Biochemist: The target is NrdI from Staphylococcus aureus, and its designed partner is a 66-residue minibinder.

Target sequence: MKIIYFSFTGNVRRFIKRTELENTLEITAENCMEPVHEPFIIVTGTIGFGEVPEPVQSFLEVNHQYIRGVAASGNRNWGLNFAKAGRTISEEYNVPLLMKFELHGKNKDVIEFKNKVGNFNENHGREKVQSY

Starting binder: PTDAEIEDLVNKIFIDLKFLGISTKWFYRLVDSIEGESKEKRAEILRELLRKLQTERQIVEDFKNQ

In silico complex, binder last:
């Protein structure tokens, strides 16, 4: 499973590095409009009052057909807006919100994320196919 | 400075930019460009930017009250 991520303050970048996952791509200003043409999980920070970062919005406008799940980072100091970008993406694109974590995440958050990604891989490359 | 303090500074600046109607694209680039600096240097840069934006907000608010 491909992991697409955006790191505004470095926290998500540090989280992803700690997972040791290899099939990853960081969204930048240079690549946020690039099509990827494969299934992915997105990991994003939250900005402002719980907003989805603009580079992530741009990426999803091009690639929304391939999103399979979302995880989000935030800061609990922002109360109800904590990691709200994850819920926003989950609701807009009808994909599971896999988890929320604070800042760069605790070790248990890294383990939980890896387990959830592993569950996608356990399908042996089979996807739920809707056919009549 | 902590990771939480830096994220709070970034969020406050972002909110002020939106309030003032200033494009945020350059701010994403700024934050990324200073990622390699120490937390002390990053916080110094962000605090100075926040101070300038708070001054701009105050000027706008003073104008609106007159």
């Amino acid at each position: 499973m491909k992991i697409i991520y955006f790191s505004f303050t470095g926290n998500v970048r540090r989280f992803i590095k700690r997972t040791e996952l290899e099939n990853t791509l960081e969204i930048t200003a240079e690549n946020c409009m690039e099509p990827v043409h494969e299934p992915f999980i997105i990991v994003t920070g939250t900005i402002g009052f719980g907003e989805v970062p603009e580079p992530v919005q741009s990426f999803l406008e091009v690639n929304h057909q391939y999103i399979r799940g979302v995880a989000a980072s935030g800061n609990r100091n922002w109360g109800l807006n904590f990691a709200k970008a994850g819920r926003t993406i989950s609701e807009e694109y009808n994909v599971p919100l896999l988890m929320k974590f604070e800042l760069h995440g605790k070790n248990k958050d890294v383990i939980e994320f890896k387990n959830k990604v592993g569950n996608f891989n356990e399908n042996h490359g089979r996807e739920k196919v809707q056919s009549y | 400075p902590t990771d939480a303090e830096i994220e709070d500074l970034v969020n406050k600046i972002f909110i002020d930019l939106k309030f003032l109607g200033i494009s945020t694209k350059w701010f994403y680039r700024l934050v990324d460009s200073i990622e390699g600096e120490s937390k002390e240097k990053r916080a110094e840069i962000l605090r100075e930017l926040l101070r300038k934006l708070q001054t701009e907000r105050q000027i706008v608010e003073d104008f609106k009250n007159q």

What is the site like?

Structural biologist: It is mostly loops, offering the target's hydrophobic F8, I47, F49 and W78 alongside charged residues such as R13, R14, E30 and E54. Every structure and binding effect here is computed, and none is measured. I'll mark target residues as such; the rest belong to the binder.

Biochemist: Each mutant is built on and compared with the best design so far, the incumbent. What does V10A do?

Structural biologist: It gives a better predicted binder and becomes the incumbent. The starting design has no reliable placement on the target, whereas A10, in helix 1, now rests against target F8. A smaller side chain may let the helix approach that ring.

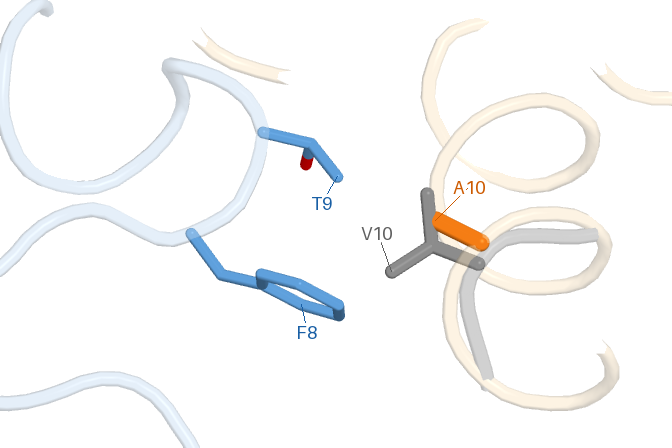
V10A beside target F8 and T9, with the old side chain gray, the new one orange and target residues blue. Here and below, any dashes link polar atoms that lie close in one sampled model; only those that persist from model to model count as bonds in the text.

Biochemist: What about A4W+I15V+F27Y?

Structural biologist: That mutant is predicted to bind more weakly. W4 keeps the backbone hydrogen bond to target N75 but lies against target N77 instead of L103. V15 retains target G48 and F49 while losing W78, and Y27 still meets target F8. Shortening I15 may sacrifice useful hydrophobic contact, though the swaps aren't separated.

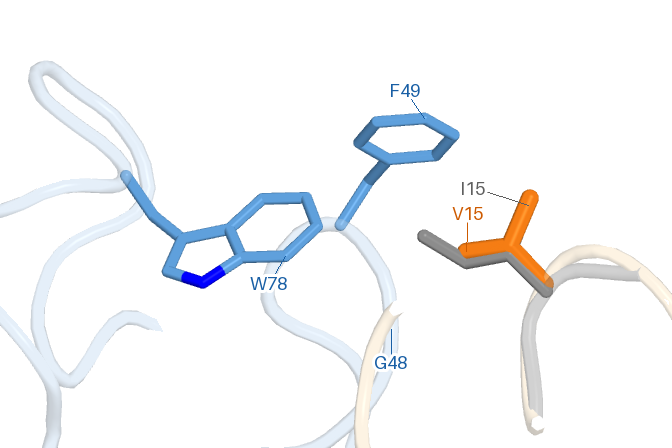
I15V with target G48, F49 and W78.

Biochemist: And N11W alone?

Structural biologist: It is a far poorer predicted binder. N11, in helix 1, nestles against target I47 and W78 and hydrogen-bonds to the backbone of target G48. With tryptophan, no convincing complex emerges, probably because the ring is too large for that space.

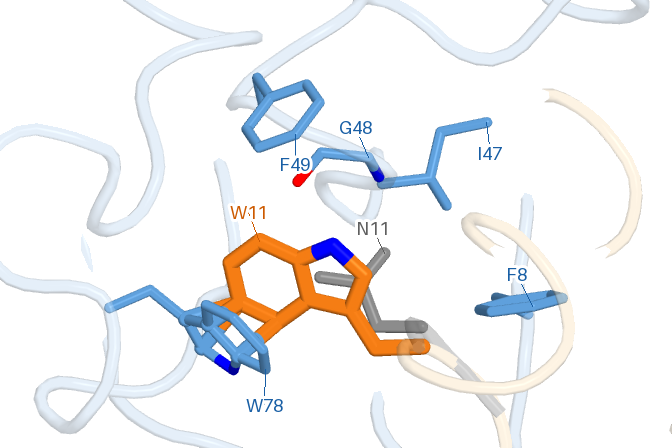
N11W among target F8, I47, G48, F49 and W78.

Biochemist: How does D3E+R29Y fare?

Structural biologist: It is predicted to bind slightly more weakly. E3 preserves the salt bridge to target R14, while Y29 gives up a glancing contact with target E30. Elsewhere, E35 switches its salt bridge from target R13 to R14, and packing against target L103 and I47 is reduced, which might explain the small cost.

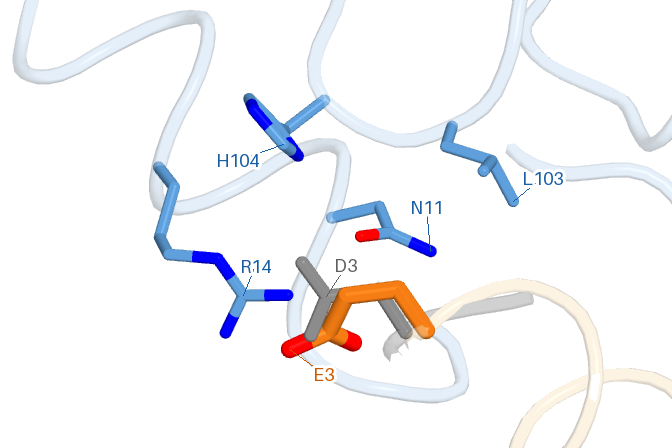
D3E near target N11, R14, L103 and H104.

Biochemist: And D3E+D8R?

Structural biologist: The result is a poorer predicted binder. E3 still pairs with target R14 and adds a hydrogen bond to target H104. However, D8's hydrogen bond to target W78 disappears, R8 only grazes target N75, and Y28 loses contacts with target I47 and E54. The charge reversal is a plausible cause, but it isn't isolated.

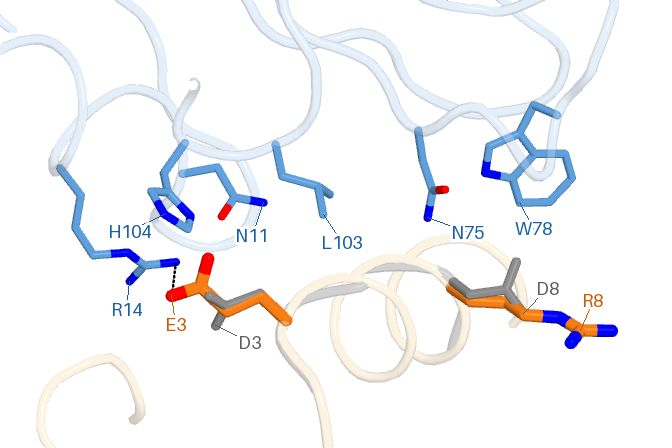
D3E+D8R with target R14, N75, W78 and H104.

Biochemist: What happens with N11D+F14V+I15A?

Structural biologist: This one is predicted to bind far more weakly, and its position becomes uncertain. The original helix 1 residues together cover target I47, G48, F49 and W78. Trimming two hydrophobic side chains while putting a charge beside them probably undermines that patch.

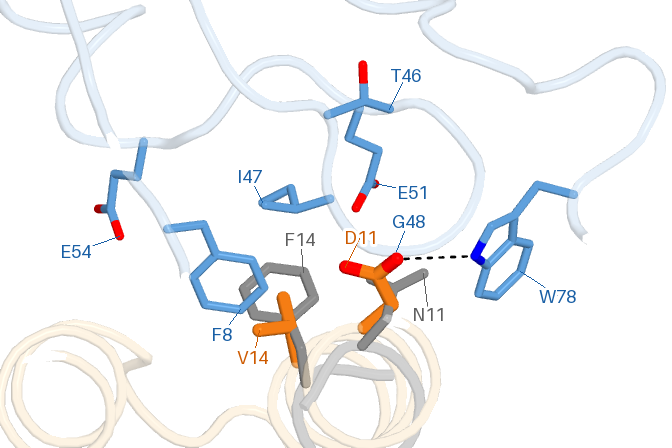
N11D+F14V near target F8, I47, G48 and W78.

Biochemist: What about D8M+E35Q?

Structural biologist: Predicted binding is about the same, so the incumbent stays. M8 replaces a hydrogen bond to target W78 with packing against target N77 and W78. In helix 2, Q35 exchanges a salt bridge to target R13 for a hydrogen bond to the backbone of target T9. The trades may simply balance.

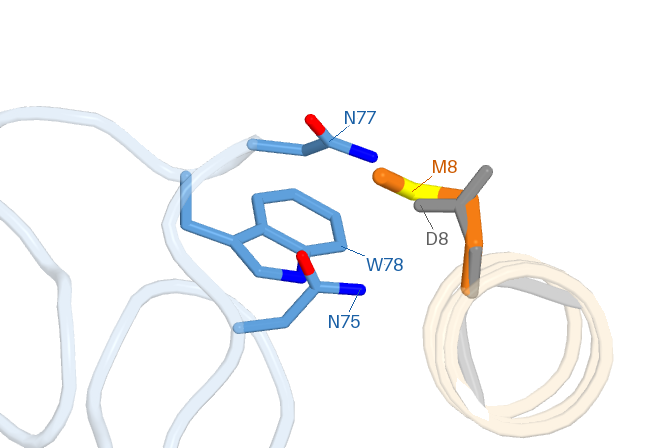
D8M beside target N75, N77 and W78.

Biochemist: And the single swap D32I?

Structural biologist: It leaves predicted binding essentially unchanged and isn't kept. D32, in helix 2, pairs with target R13 but also sits near the negative target E26. Isoleucine merely brushes target S7, F8 and R13, so perhaps an attraction and a repulsion vanish together.

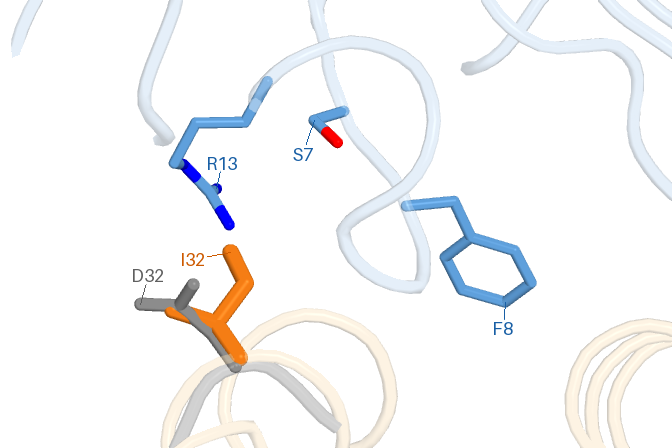
D32I with target S7, F8 and R13.

Biochemist: What does F14M+K39L do?

Structural biologist: It is predicted to bind more tightly, and both swaps join V10A in the incumbent. F14 lies against target I47 and G48, while the flexible M14 touches target F8 and I47. In helix 3, L39 makes no lasting contact but removes a positive charge near target R14. Improved fit, reduced repulsion or both could be responsible.

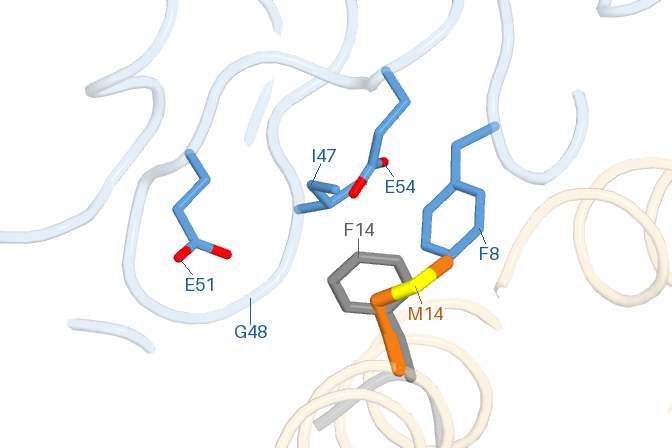
F14M among target F8, I47, G48, E51 and E54.

Biochemist: How about N11S+K18Y?

Structural biologist: It comes out level with the incumbent in predicted binding and is set aside. S11 keeps the hydrogen bond to target G48 and the contact with target W78, so serine seems able to do asparagine's main job. Y18 only skims target E51 and E54, where lysine forms salt bridges. Either those matter little or other changes offset their loss.

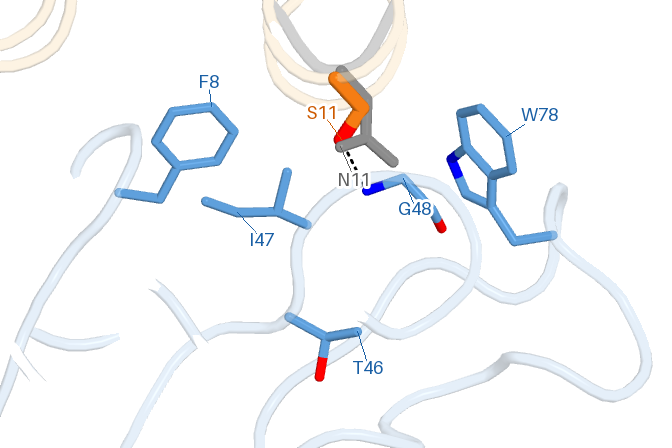
N11S near target T46, I47, G48 and W78.

Biochemist: And Y28L+E35T+R42Y?

Structural biologist: That makes a far poorer predicted binder. Y28, in helix 2, spreads across target F6, F8, E54 and P55 and hydrogen-bonds to that glutamate; leucine retains only target F8 and P55. T35 loses the salt bridge to target R13, and Y42 the hydrogen bond to target T9. I suspect the lost tyrosine at 28 matters, but three positions give up contacts at once.

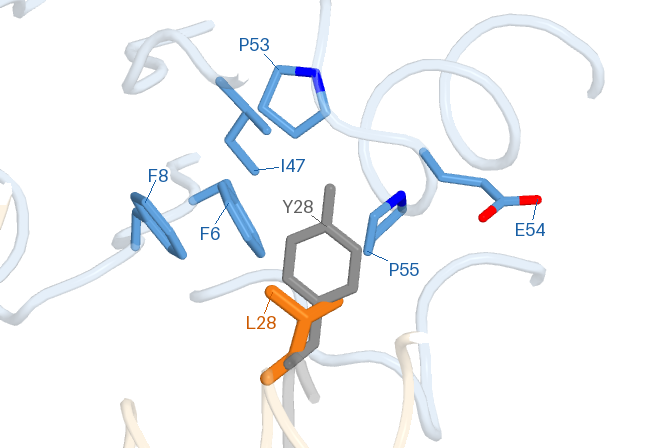
Y28L with target F6, F8, I47, P53, E54 and P55.

Biochemist: What comes of E7N+A10W+T24K?

Structural biologist: The mutant is predicted to bind far more weakly, with no dependable arrangement on the target. E7 and T24 make only light contacts in the incumbent, while A10 sits directly against target F8. Crowding by tryptophan is my guess, though the charge changes could contribute.

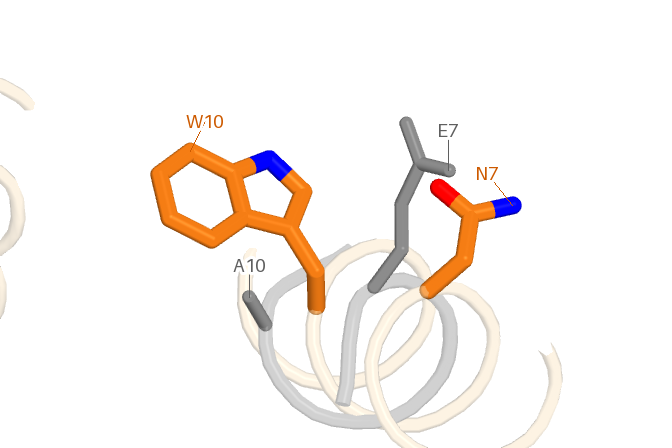
E7N+A10W with the old binder laid onto the new pose, and no target residue close enough to be drawn.

Biochemist: What about N11S+S23P+D32A?

Structural biologist: It is a better predicted binder, so all three swaps enter the incumbent. S11 again holds target G48 and W78, while A32 drops both the salt bridge to target R13 and the like-charge encounter with target E26. T24 gains a hydrogen bond to target E54, and Y28 regains target I47. Position 23 has no lasting contact before or after. Proline might stiffen that loop, but the contacts don't reveal which swap helps.

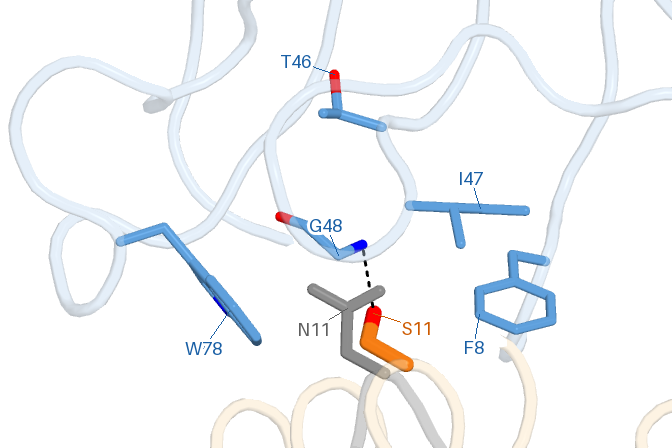
N11S beside target F8, I47, G48 and W78.

Biochemist: How does A10I+M14F compare?

Structural biologist: It is predicted to bind far more weakly and can't be placed with confidence. A10 and M14, a helical turn apart, both touch target F8, and M14 also meets target I47. Phenylalanine at 14 is compatible with a defined complex in the earlier incumbent, so suspicion falls on I10, which is branched like the starting valine.

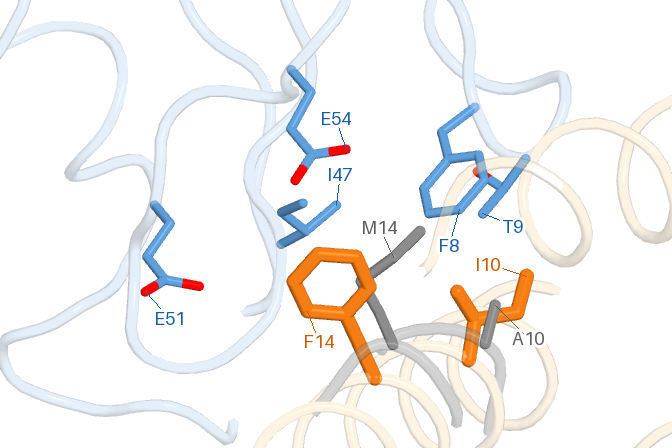
A10I+M14F near target F8, T9 and I47.

Biochemist: And T2S+R42Q?

Structural biologist: This is a slightly poorer predicted binder. Neither residue at 2 engages the target consistently. Q42 loses arginine's hydrogen bond from helix 3 to the backbone of target T9, perhaps for lack of reach, and T24's bond to target E54 also goes.

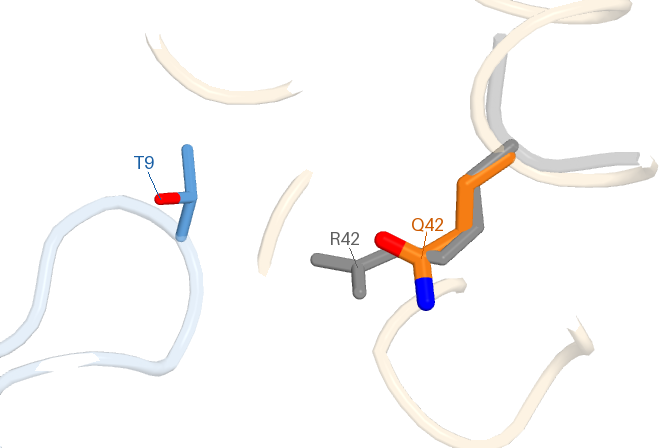
R42Q with target T9.

Biochemist: What does K25W do?

Structural biologist: Predicted binding hardly moves, and K25 stays. This helix 2 lysine touches target A29 and pairs with target E30. Tryptophan forfeits the salt bridge but lies across target A29, C32, E54 and P55. The broader contact apparently does no more than compensate.

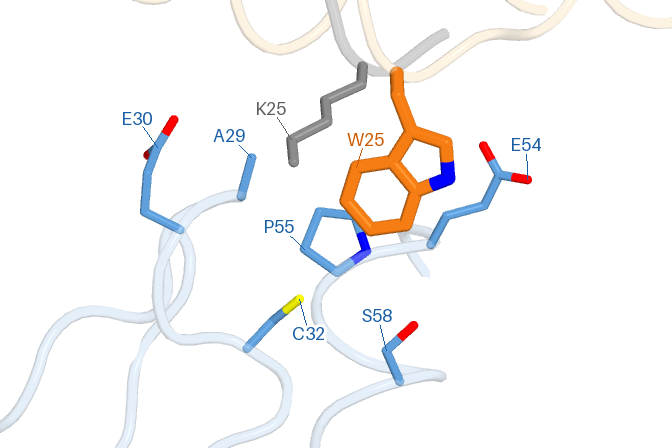
K25W among target A29, E30, C32, E54 and P55.

Biochemist: And A10I+S11N+M14F?

Structural biologist: It is a far poorer predicted binder. The incumbent's contacts from these positions to target F8, I47, G48 and W78 give way to an uncertain placement. Restoring asparagine doesn't rescue A10I+M14F, and since N11 and F14 are tolerated together alongside A10, isoleucine is again the likeliest problem.

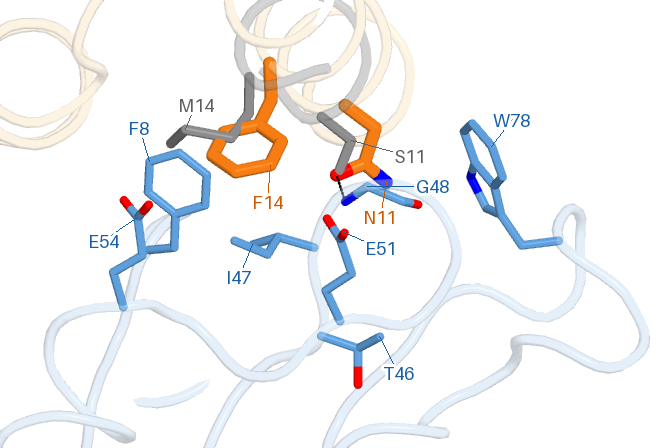
S11N+M14F with target F8, I47, G48 and W78.

Biochemist: Which design is best overall?

Structural biologist: The one carrying V10A+N11S+F14M+S23P+D32A+K39L. It is a far better predicted binder than the start, although confidence in its modelled interface is moderate.

Final binder: PTDAEIEDLASKIMIDLKFLGIPTKWFYRLVASIEGESLEKRAEILRELLRKLQTERQIVEDFKNQ

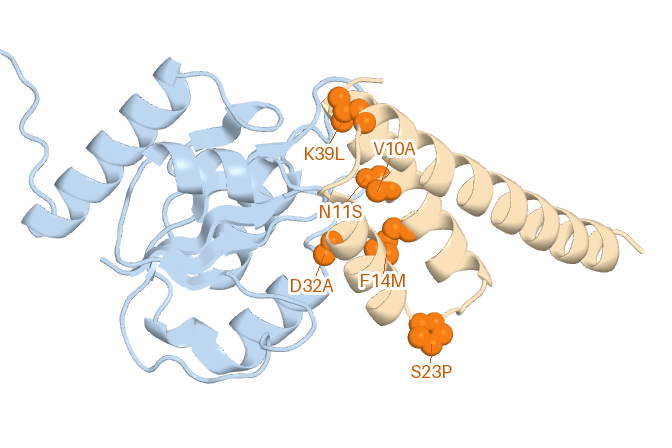
The whole final complex, with the target pale blue, the binder pale orange and side chains that differ from the start as orange spheres.

Biochemist: So what does this target want from a binder?

Structural biologist: The predictions favor a close hydrophobic fit around target F8, supplied by A10, M14, F27, Y28 and V31. Alanine at 10 has the clearest support, as the only improvement from a single swap. They also favor a small, neutral hydrogen-bonding residue at 11 for the backbone of target G48, a hydrophobic side chain at 15 long enough to reach target W78, and tyrosine at 28 for both packing and hydrogen bonding.

Around that core, D3 and E35 pair with target R14 and R13, K18 with target E51, and K25 and R29 with target E30, while D8 and R42 add hydrogen bonds. Several of these polar contacts can be traded with little predicted effect, and a neutral residue at 39 may avoid repelling target R14.

The predictions argue against tryptophan at 11 and branched or bulky residues at 10. Shrinking 14, 15 or 28, or putting a charge at 11, also looks risky, though that evidence comes only from combined swaps.